# Varying a minibinder against a bacterial endonuclease

The starting design is a 73-residue minibinder that lies edge to edge with a β-strand of its target, a DNA/RNA non-specific endonuclease from Pseudomonadota.

Target: MVCSPIVSRGAAGQPLRATATITAAGLGTGTTTNASSRAWARLLGYPTDDAGHIPGKLLGGSGGKDGVFPQLPGINRGLFRDFEGRVAAYVNRAGSADVDIQFVYGNGGTRPTQIIYDVFQYGKNYG

Starting design: ELLGVLRVRNGQPVFFTYSFRRPDGSDRERWVLYDPREVRLTEAEVRRAFEESVREQAGPERARRVRFRLRRR

Computed backbone of the complex, before any changes:
């Protein structure tokens, strides 16, 4: 079961904001990137970028062109993956969480300079 | 009061994070990540960005009381 985020995009197709509900049932259901999505991400960013998932593959994110963005490999495979691992752990305990991911760009760019990632942790019962 | 954690990589901060309570009683965790290939911020600039983010989301009182610790790898 692949997560179906609501994604707004700029004129070049770059993501601006993505919102989704992440469920325990959807954990681990994401799909890998393919040559087309990796090429598209690298067109938006640098040739050395990873095609990062929106939301992460562990959280159910799709690896197709509609589910990726250009990201520095060290961040994608490090801090970002680690953060999303903690989100998955919370979702597994709580059943669900909402996410709101904003992508910031500079000078008409198509590669994010900054990502603002919010996780809404609802309900005392999920404690 | 410490609301979040900052992480520095290669002399450039790469993220800060904090949690706050929304008016509806729910919690929100915010994670702000900077790409070092696109943005080069000093420690002072990251601290200011963190404090401004907290003020906007959690109010000026919490922003005045926050502290952060830079961590490096």
């Amino acid at each position: 079961m692949v997560c179906s985020p609501i994604v707004s995009r700029g004129a070049a197709g770059q993501p601006l904001r993505a919102t989704a509900t992440i469920t325990a049932a959807g954990l681990g259901t994401g799909t890998t990137t393919n040559a087309s999505s990796r090429a598209w991400a690298r067109l938006l960013g640098y040739p050395t970028d990873d095609a990062g998932h929106i939301p992460g593959k562990l959280l159910g994110g799709s690896g197709g062109k509609d589910g990726v963005f250009p990201q520095l490999p060290g961040i994608n495979r490090g801090l970002f993956r680690d953060f999303e691992g903690r989100v998955a752990a919370y979702v597994n305990r709580a059943g669900s969480a909402d996410v709101d991911i904003q992508f910031v760009y500079g000078n008409g760019g198509t590669r994010p300079t900054q990502i603002i990632y919010d996780v809404f942790q609802y309900g005392k019962n999920y404690g | 009061e410490l609301l979040g954690v900052l992480r520095v990589r290669n002399g450039q901060p790469v993220f800060f994070t904090y949690s706050f309570r929304r008016p509806d009683g729910s919690d929100r965790e915010r994670w702000v990540l900077y790409d070092p290939r696109e943005v080069r911020l000093t420690e002072a600039e990251v601290r200011r960005a963190f404090e401004e983010s907290v003020r906007e989301q959690a109010g000026p009182e919490r922003a005045r009381r926050v502290r952060f610790r830079l961590r490096r790898r």

The binder's third strand, residues 26 to 34, forms backbone hydrogen bonds with target I115, Y117, V119 and Q121. The following loop reaches target Y46, L72, R111 and T113, while binder R7, V14 and F15 rest against L79 on a target helix. All structures and outcomes here are computed predictions, untested by experiment.

## Design 1

Is predicted binding preserved with E to K at position 38?

Result: No, it is greatly reduced. In the binder's loop, E38 hydrogen-bonds to target Y46, forms a salt bridge with R111 and touches T113. The lysine variant cannot be placed reliably, so the cause is uncertain. E38 stays.

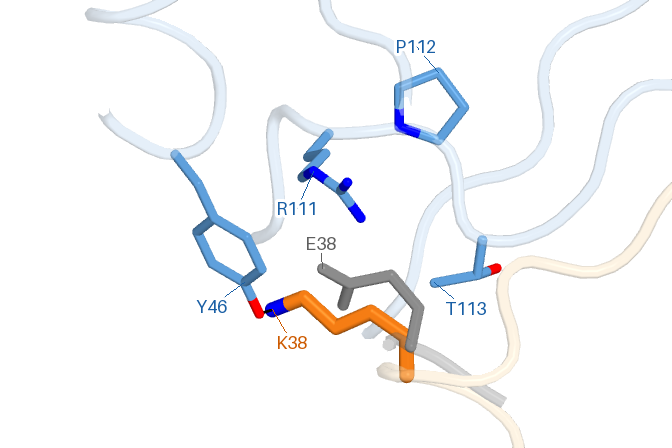
E to K at position 38, with the old side chain gray, the new one orange, and target Y46, R111 and T113 blue. Throughout, dashed lines are the polar contacts of just the one model drawn; the text goes by what most predictions agree on, which may be fewer bonds.

## Design 2

Do E to A at position 29 and W to M at position 31 leave binding unchanged?

Result: Yes, predicted binding is about the same. Both strand positions keep their backbone hydrogen bonds. Methionine, like tryptophan, meets target F80, F83 and Y117, though it misses L79. Neither edit is kept.

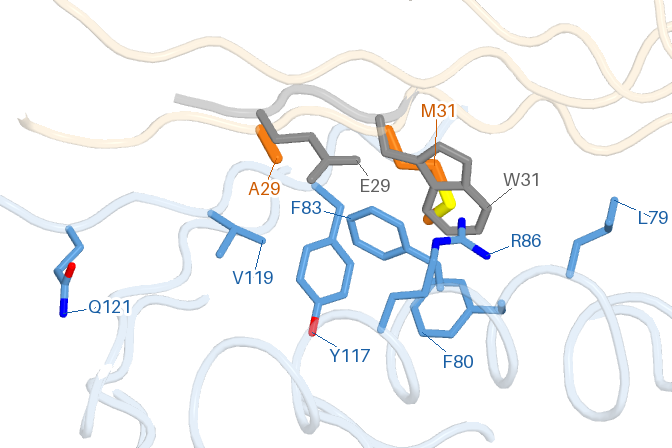
W to M at position 31 and E to A at position 29, near target F80, F83 and Y117.

## Design 3

Does R to L at position 28 make this a weaker binder?

Result: No, a stronger one is predicted. Leucine gives up a salt bridge with target D118 but still lies against D118 and F120. A nonpolar side chain probably suits the F120 ring better. This becomes the best design so far.

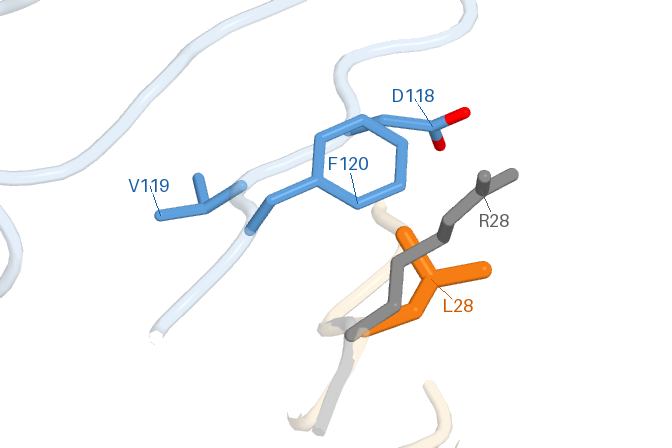
R to L at position 28, beside target D118 and F120.

## Design 4

Should R to F at position 30 and L to A at position 33 go into affinity maturation?

Result: No; together they seem to undermine predicted binding severely. R30 forms a salt bridge with target D118, and L33 nestles against target I75 and F80. No dependable complex emerges for the variant. Losing either the charge or the nonpolar bulk could be responsible.

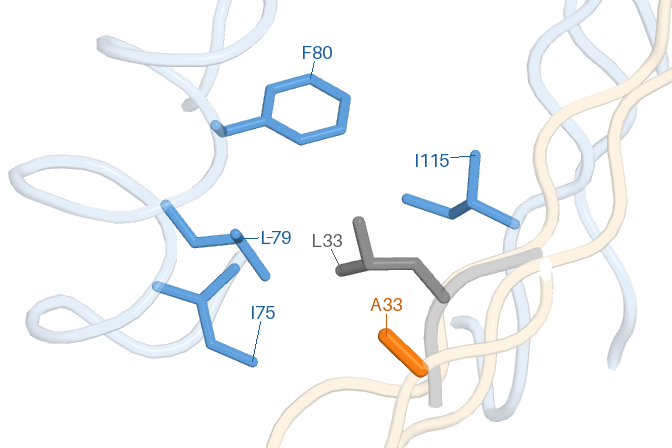
L to A at position 33, overlaid on the earlier pose near target I75, F80 and I115.

## Design 5

How does a design with R to N at position 21 and L to F at position 28 fare against the best so far?

Result: It is predicted to fare about equally. Position 21, on the second strand, has no lasting target contact either way. Phenylalanine covers target D118 and F120 as leucine does, with no apparent benefit from its size. Neither edit is kept.

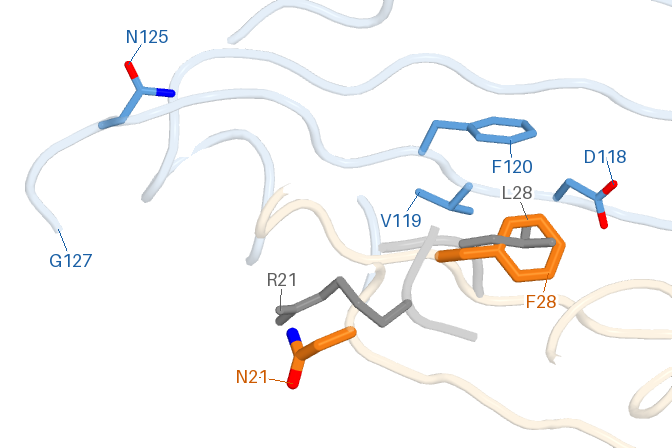
L to F at position 28 and R to N at position 21, with target D118 and F120.

## Design 6

Is predicted binding preserved with F to L at position 68?

Result: Preserved and improved. Neither side chain at this fourth-strand position steadily touches the target, so contacts do not explain the gain. The edit joins L28 in the best design so far.

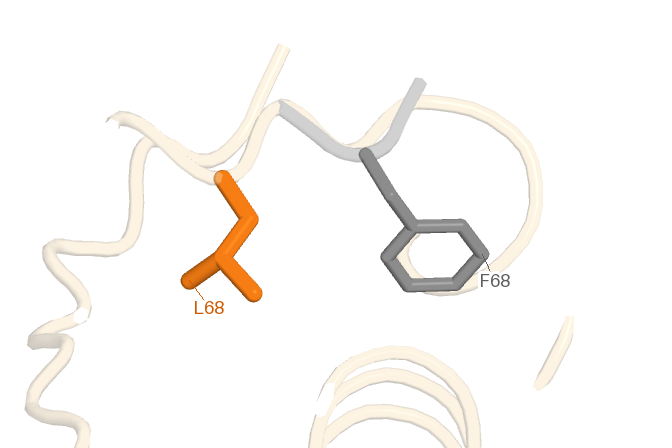
F to L at position 68, with the old binder overlaid on the new pose and no target residue close enough to draw.

## Design 7

Does D to Y at position 27 leave binding unchanged?

Result: Yes, essentially unchanged in the model. The backbone hydrogen bond to target Q121 persists, and the ring adds contact with target Y126 without evident benefit. D27 stays.

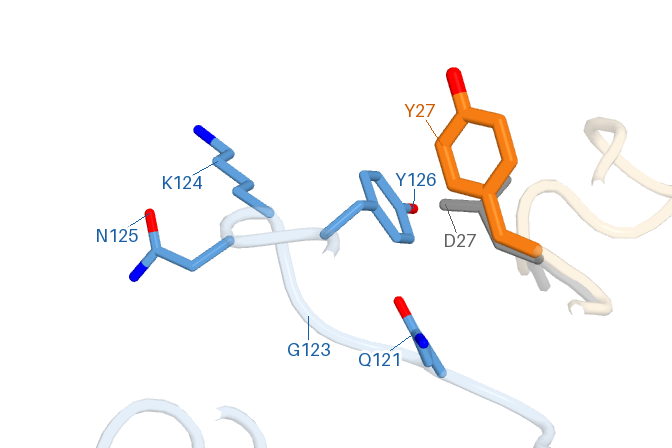
D to Y at position 27, near target Q121 and Y126.

## Design 8

Does Y to S at position 34 weaken the binder?

Result: Yes, it is predicted to be weaker. Tyrosine lies against target Q114, whereas serine hydrogen-bonds to it, and contacts around target L79 and F80 shift. The new bond apparently cannot replace the ring's broad surface. Y34 stays.

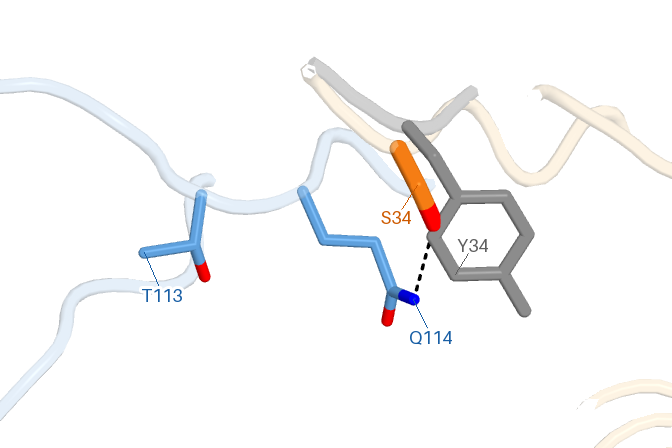
Y to S at position 34, beside target T113 and Q114.

## Design 9

Should D to V at position 27 and R to P at position 37 go into affinity maturation?

Result: Optional; predicted binding seems unaffected. Valine keeps the backbone bond and reaches target Y126. Proline loses arginine's contact with target Y46 and only grazes L72, which binder D35 now engages. Binder E38 also loses its salt bridge. Gains and losses may cancel, and neither edit is kept.

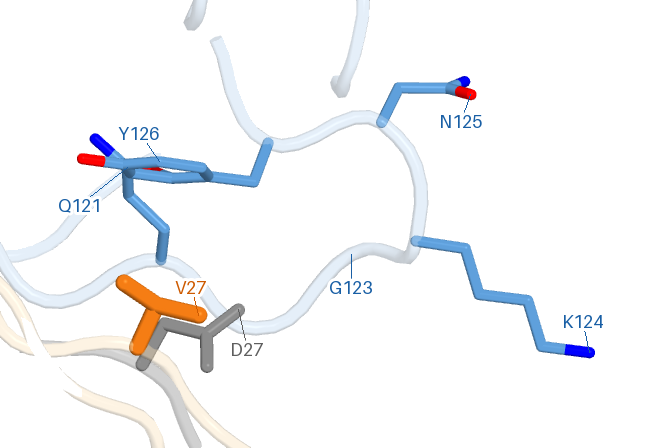
D to V at position 27, near target Q121 and Y126.

## Design 10

How does E to R at position 38 compare with the best design so far?

Result: It fares about equally in the prediction. Arginine still touches target T113 but loses the bonds to Y46 and R111. Charge reversal alone therefore seems a poor explanation for lysine's result in Design 1, although that design also differs elsewhere. E38 stays.

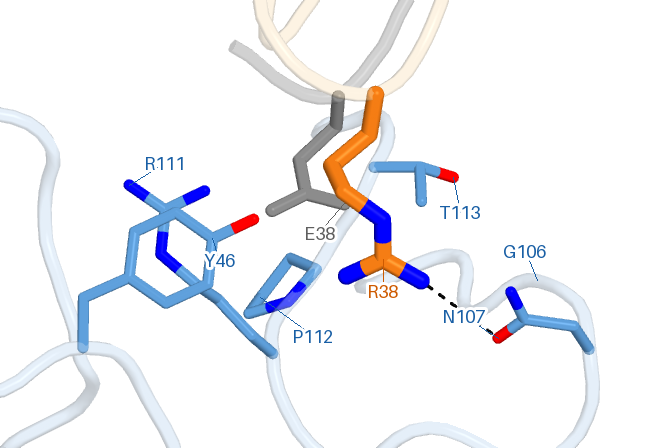
E to R at position 38, near target Y46, R111 and T113.

## Design 11

Is predicted binding preserved with L to G at position 28?

Result: No, it is reduced. Glycine has no side chain to lay against target D118 and F120, and only skims the surface, although binder F20 now reaches F120. Lost packing and a more flexible strand are plausible causes. L28 stays.

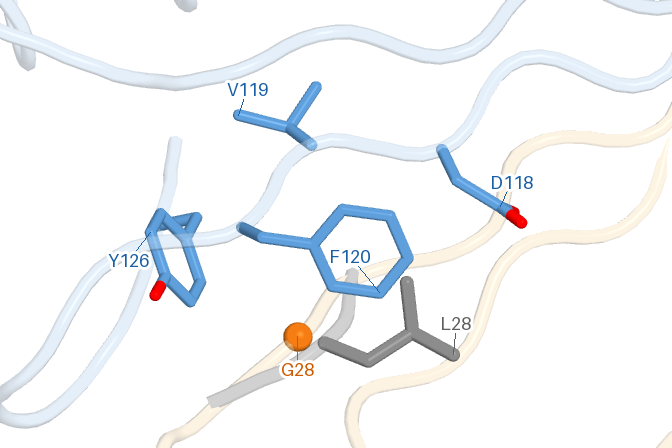
L to G at position 28, near target D118, F120 and Y126.

## Design 12

Do F to A at position 15 and W to M at position 31 leave binding unchanged?

Result: No, predicted binding goes up. On the second strand, alanine nearly gives up phenylalanine's contact with target L79. W31 by now lies against target F83 and R86, whereas flexible methionine fits among aromatic F80, F83 and Y117. Binder R7 gains a salt bridge with target D82, and binder T17 and L33 meet target F83 and I75, respectively.

Less bulk may let the target's helical face settle more snugly, but neither edit can be credited alone. Both enter the best design so far.

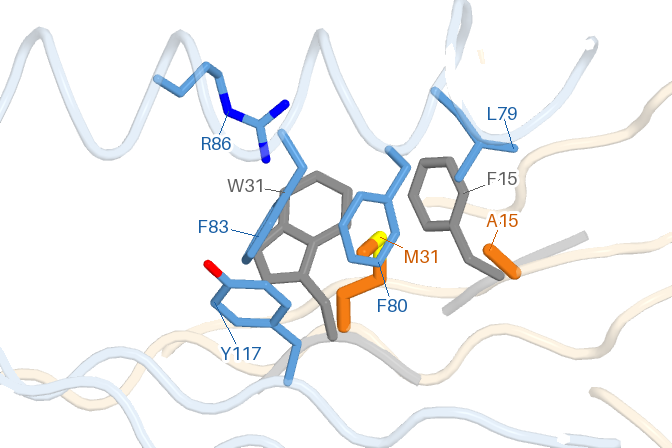
W to M at position 31 and F to A at position 15, near target L79, F80, F83 and Y117.

## Design 13

Do R to L at position 22 and D to L at position 27 weaken the binder?

Result: No, modelled binding is about the same. On the second strand, L22 takes over arginine's contact with target F120, while L27 holds target Q121 as aspartate does. Neither edit is kept.

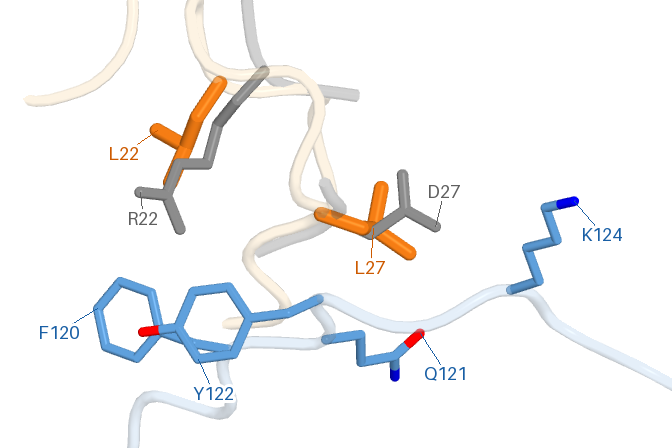
D to L at position 27 and R to L at position 22, near target F120 and Q121.

## Design 14

Should D to L at position 27 go into affinity maturation by itself?

Result: Optional; computed binding seems unaffected. The packing and hydrogen bond with target Q121 remain. That bond uses the backbone, which probably explains why tyrosine, valine and leucine are all tolerated. D27 stays.

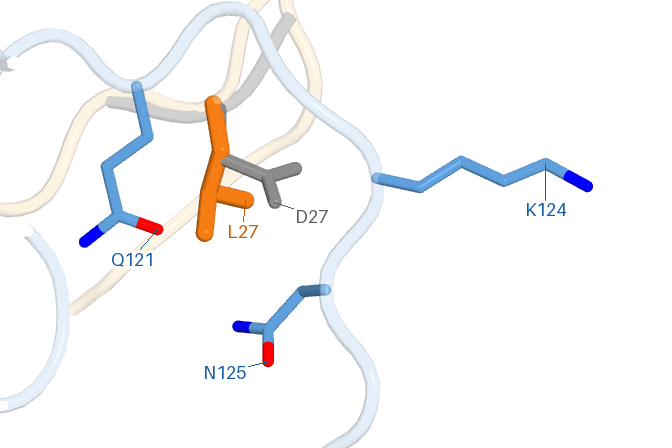
D to L at position 27, near target Q121, K124 and N125.

## Design 15

How does E to N at position 29 fare against the best design so far?

Result: About equally, by prediction. Neutral asparagine keeps the contact with target F83 and the backbone bond to V119. The salt bridges from this position to target R86 and from binder R7 to target D82 both disappear, suggesting that neither is essential. E29 stays.

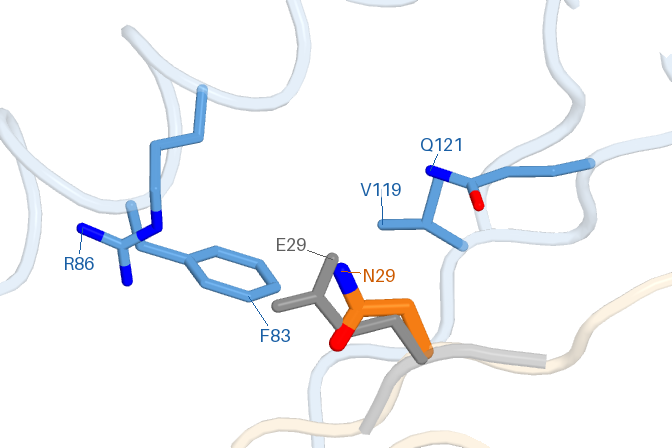
E to N at position 29, near target F83, R86 and V119.

## Design 16

Is predicted binding preserved with R to I at position 22 and Y to Q at position 34?

Result: No, it falls sharply. Beforehand, R22 rests on target F120 and Y34 on target Q114; afterwards, the binder has no reliable placement. Designs 8 and 13 make the lost tyrosine the likelier cause, but isoleucine may contribute. Both edits are dropped.

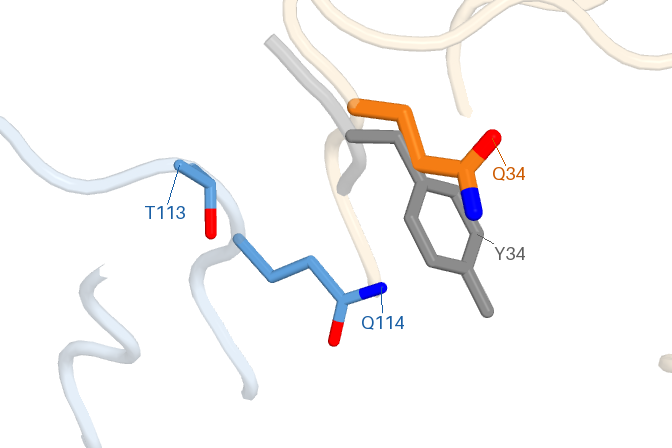
Y to Q at position 34, with target T113 and Q114.

## Design 17

Does D to W at position 35 leave binding unchanged?

Result: No, predicted binding goes far down. At this loop position, tryptophan keeps the backbone bond to target T113 and spreads over a patch including L72, P112 and I115. However, aspartate's salt bridge with target R111 vanishes, as do contacts made by binder R7, T17 and R22. The lost charge, the added bulk or both may outweigh the new packing. D35 stays.

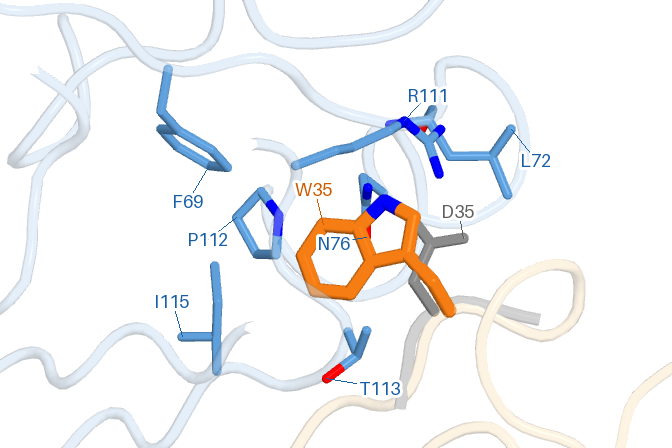
D to W at position 35, near target L72, R111, T113 and I115.

## Design 18

Does E to S at position 38 make this a weaker binder?

Result: No, binding is expected to stay about the same. Serine touches target T113 without bonding to Y46 or R111, and binder D35 and V39 gain packing against T113. Glutamate's polar bonds again look dispensable. The edit is not kept.

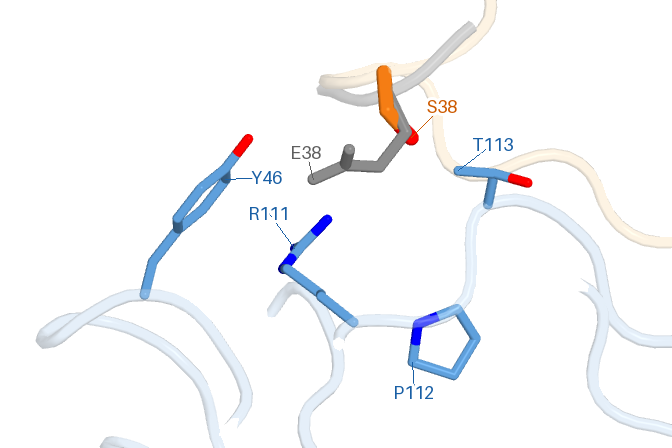
E to S at position 38, near target Y46, R111 and T113.

## What this target wants

The best design overall is Design 12, predicted to be far better than the start. It carries F to A at position 15, R to L at position 28, W to M at position 31 and F to L at position 68.

Final design: ELLGVLRVRNGQPVAFTYSFRRPDGSDLERMVLYDPREVRLTEAEVRRAFEESVREQAGPERARRVRLRLRRR

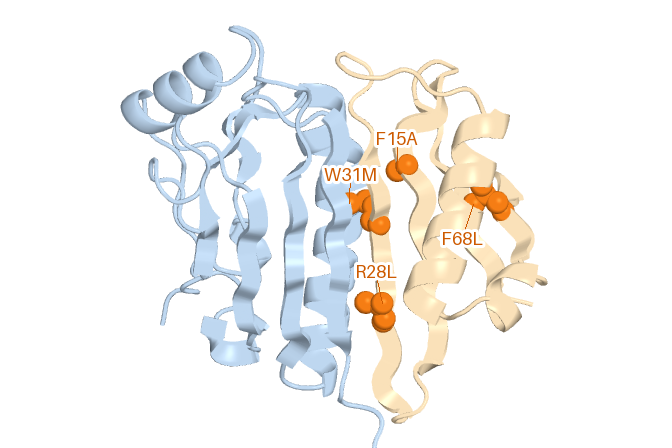
The final complex, with the target pale blue, the binder pale orange and the side chains that differ from the start as orange spheres.

The predictions favor a binder strand paired with the target through the backbone at positions 27, 29, 31 and 33. Along it, they favor leucine or phenylalanine at 28 against target F120 and tyrosine at 34 against target Q114, followed by aspartate at 35 beside target R111. Methionine at 31 together with alanine at 15 suits the target's helical face, and leucine at 68 helps without direct contact.

Positions 27 and 29 tolerate the side chains tried, and 38 accepts arginine or serine. The predictions argue against glycine at 28, serine at 34, tryptophan at 35 and lysine at 38. They also disfavor phenylalanine at 30 combined with alanine at 33, and isoleucine at 22 combined with glutamine at 34.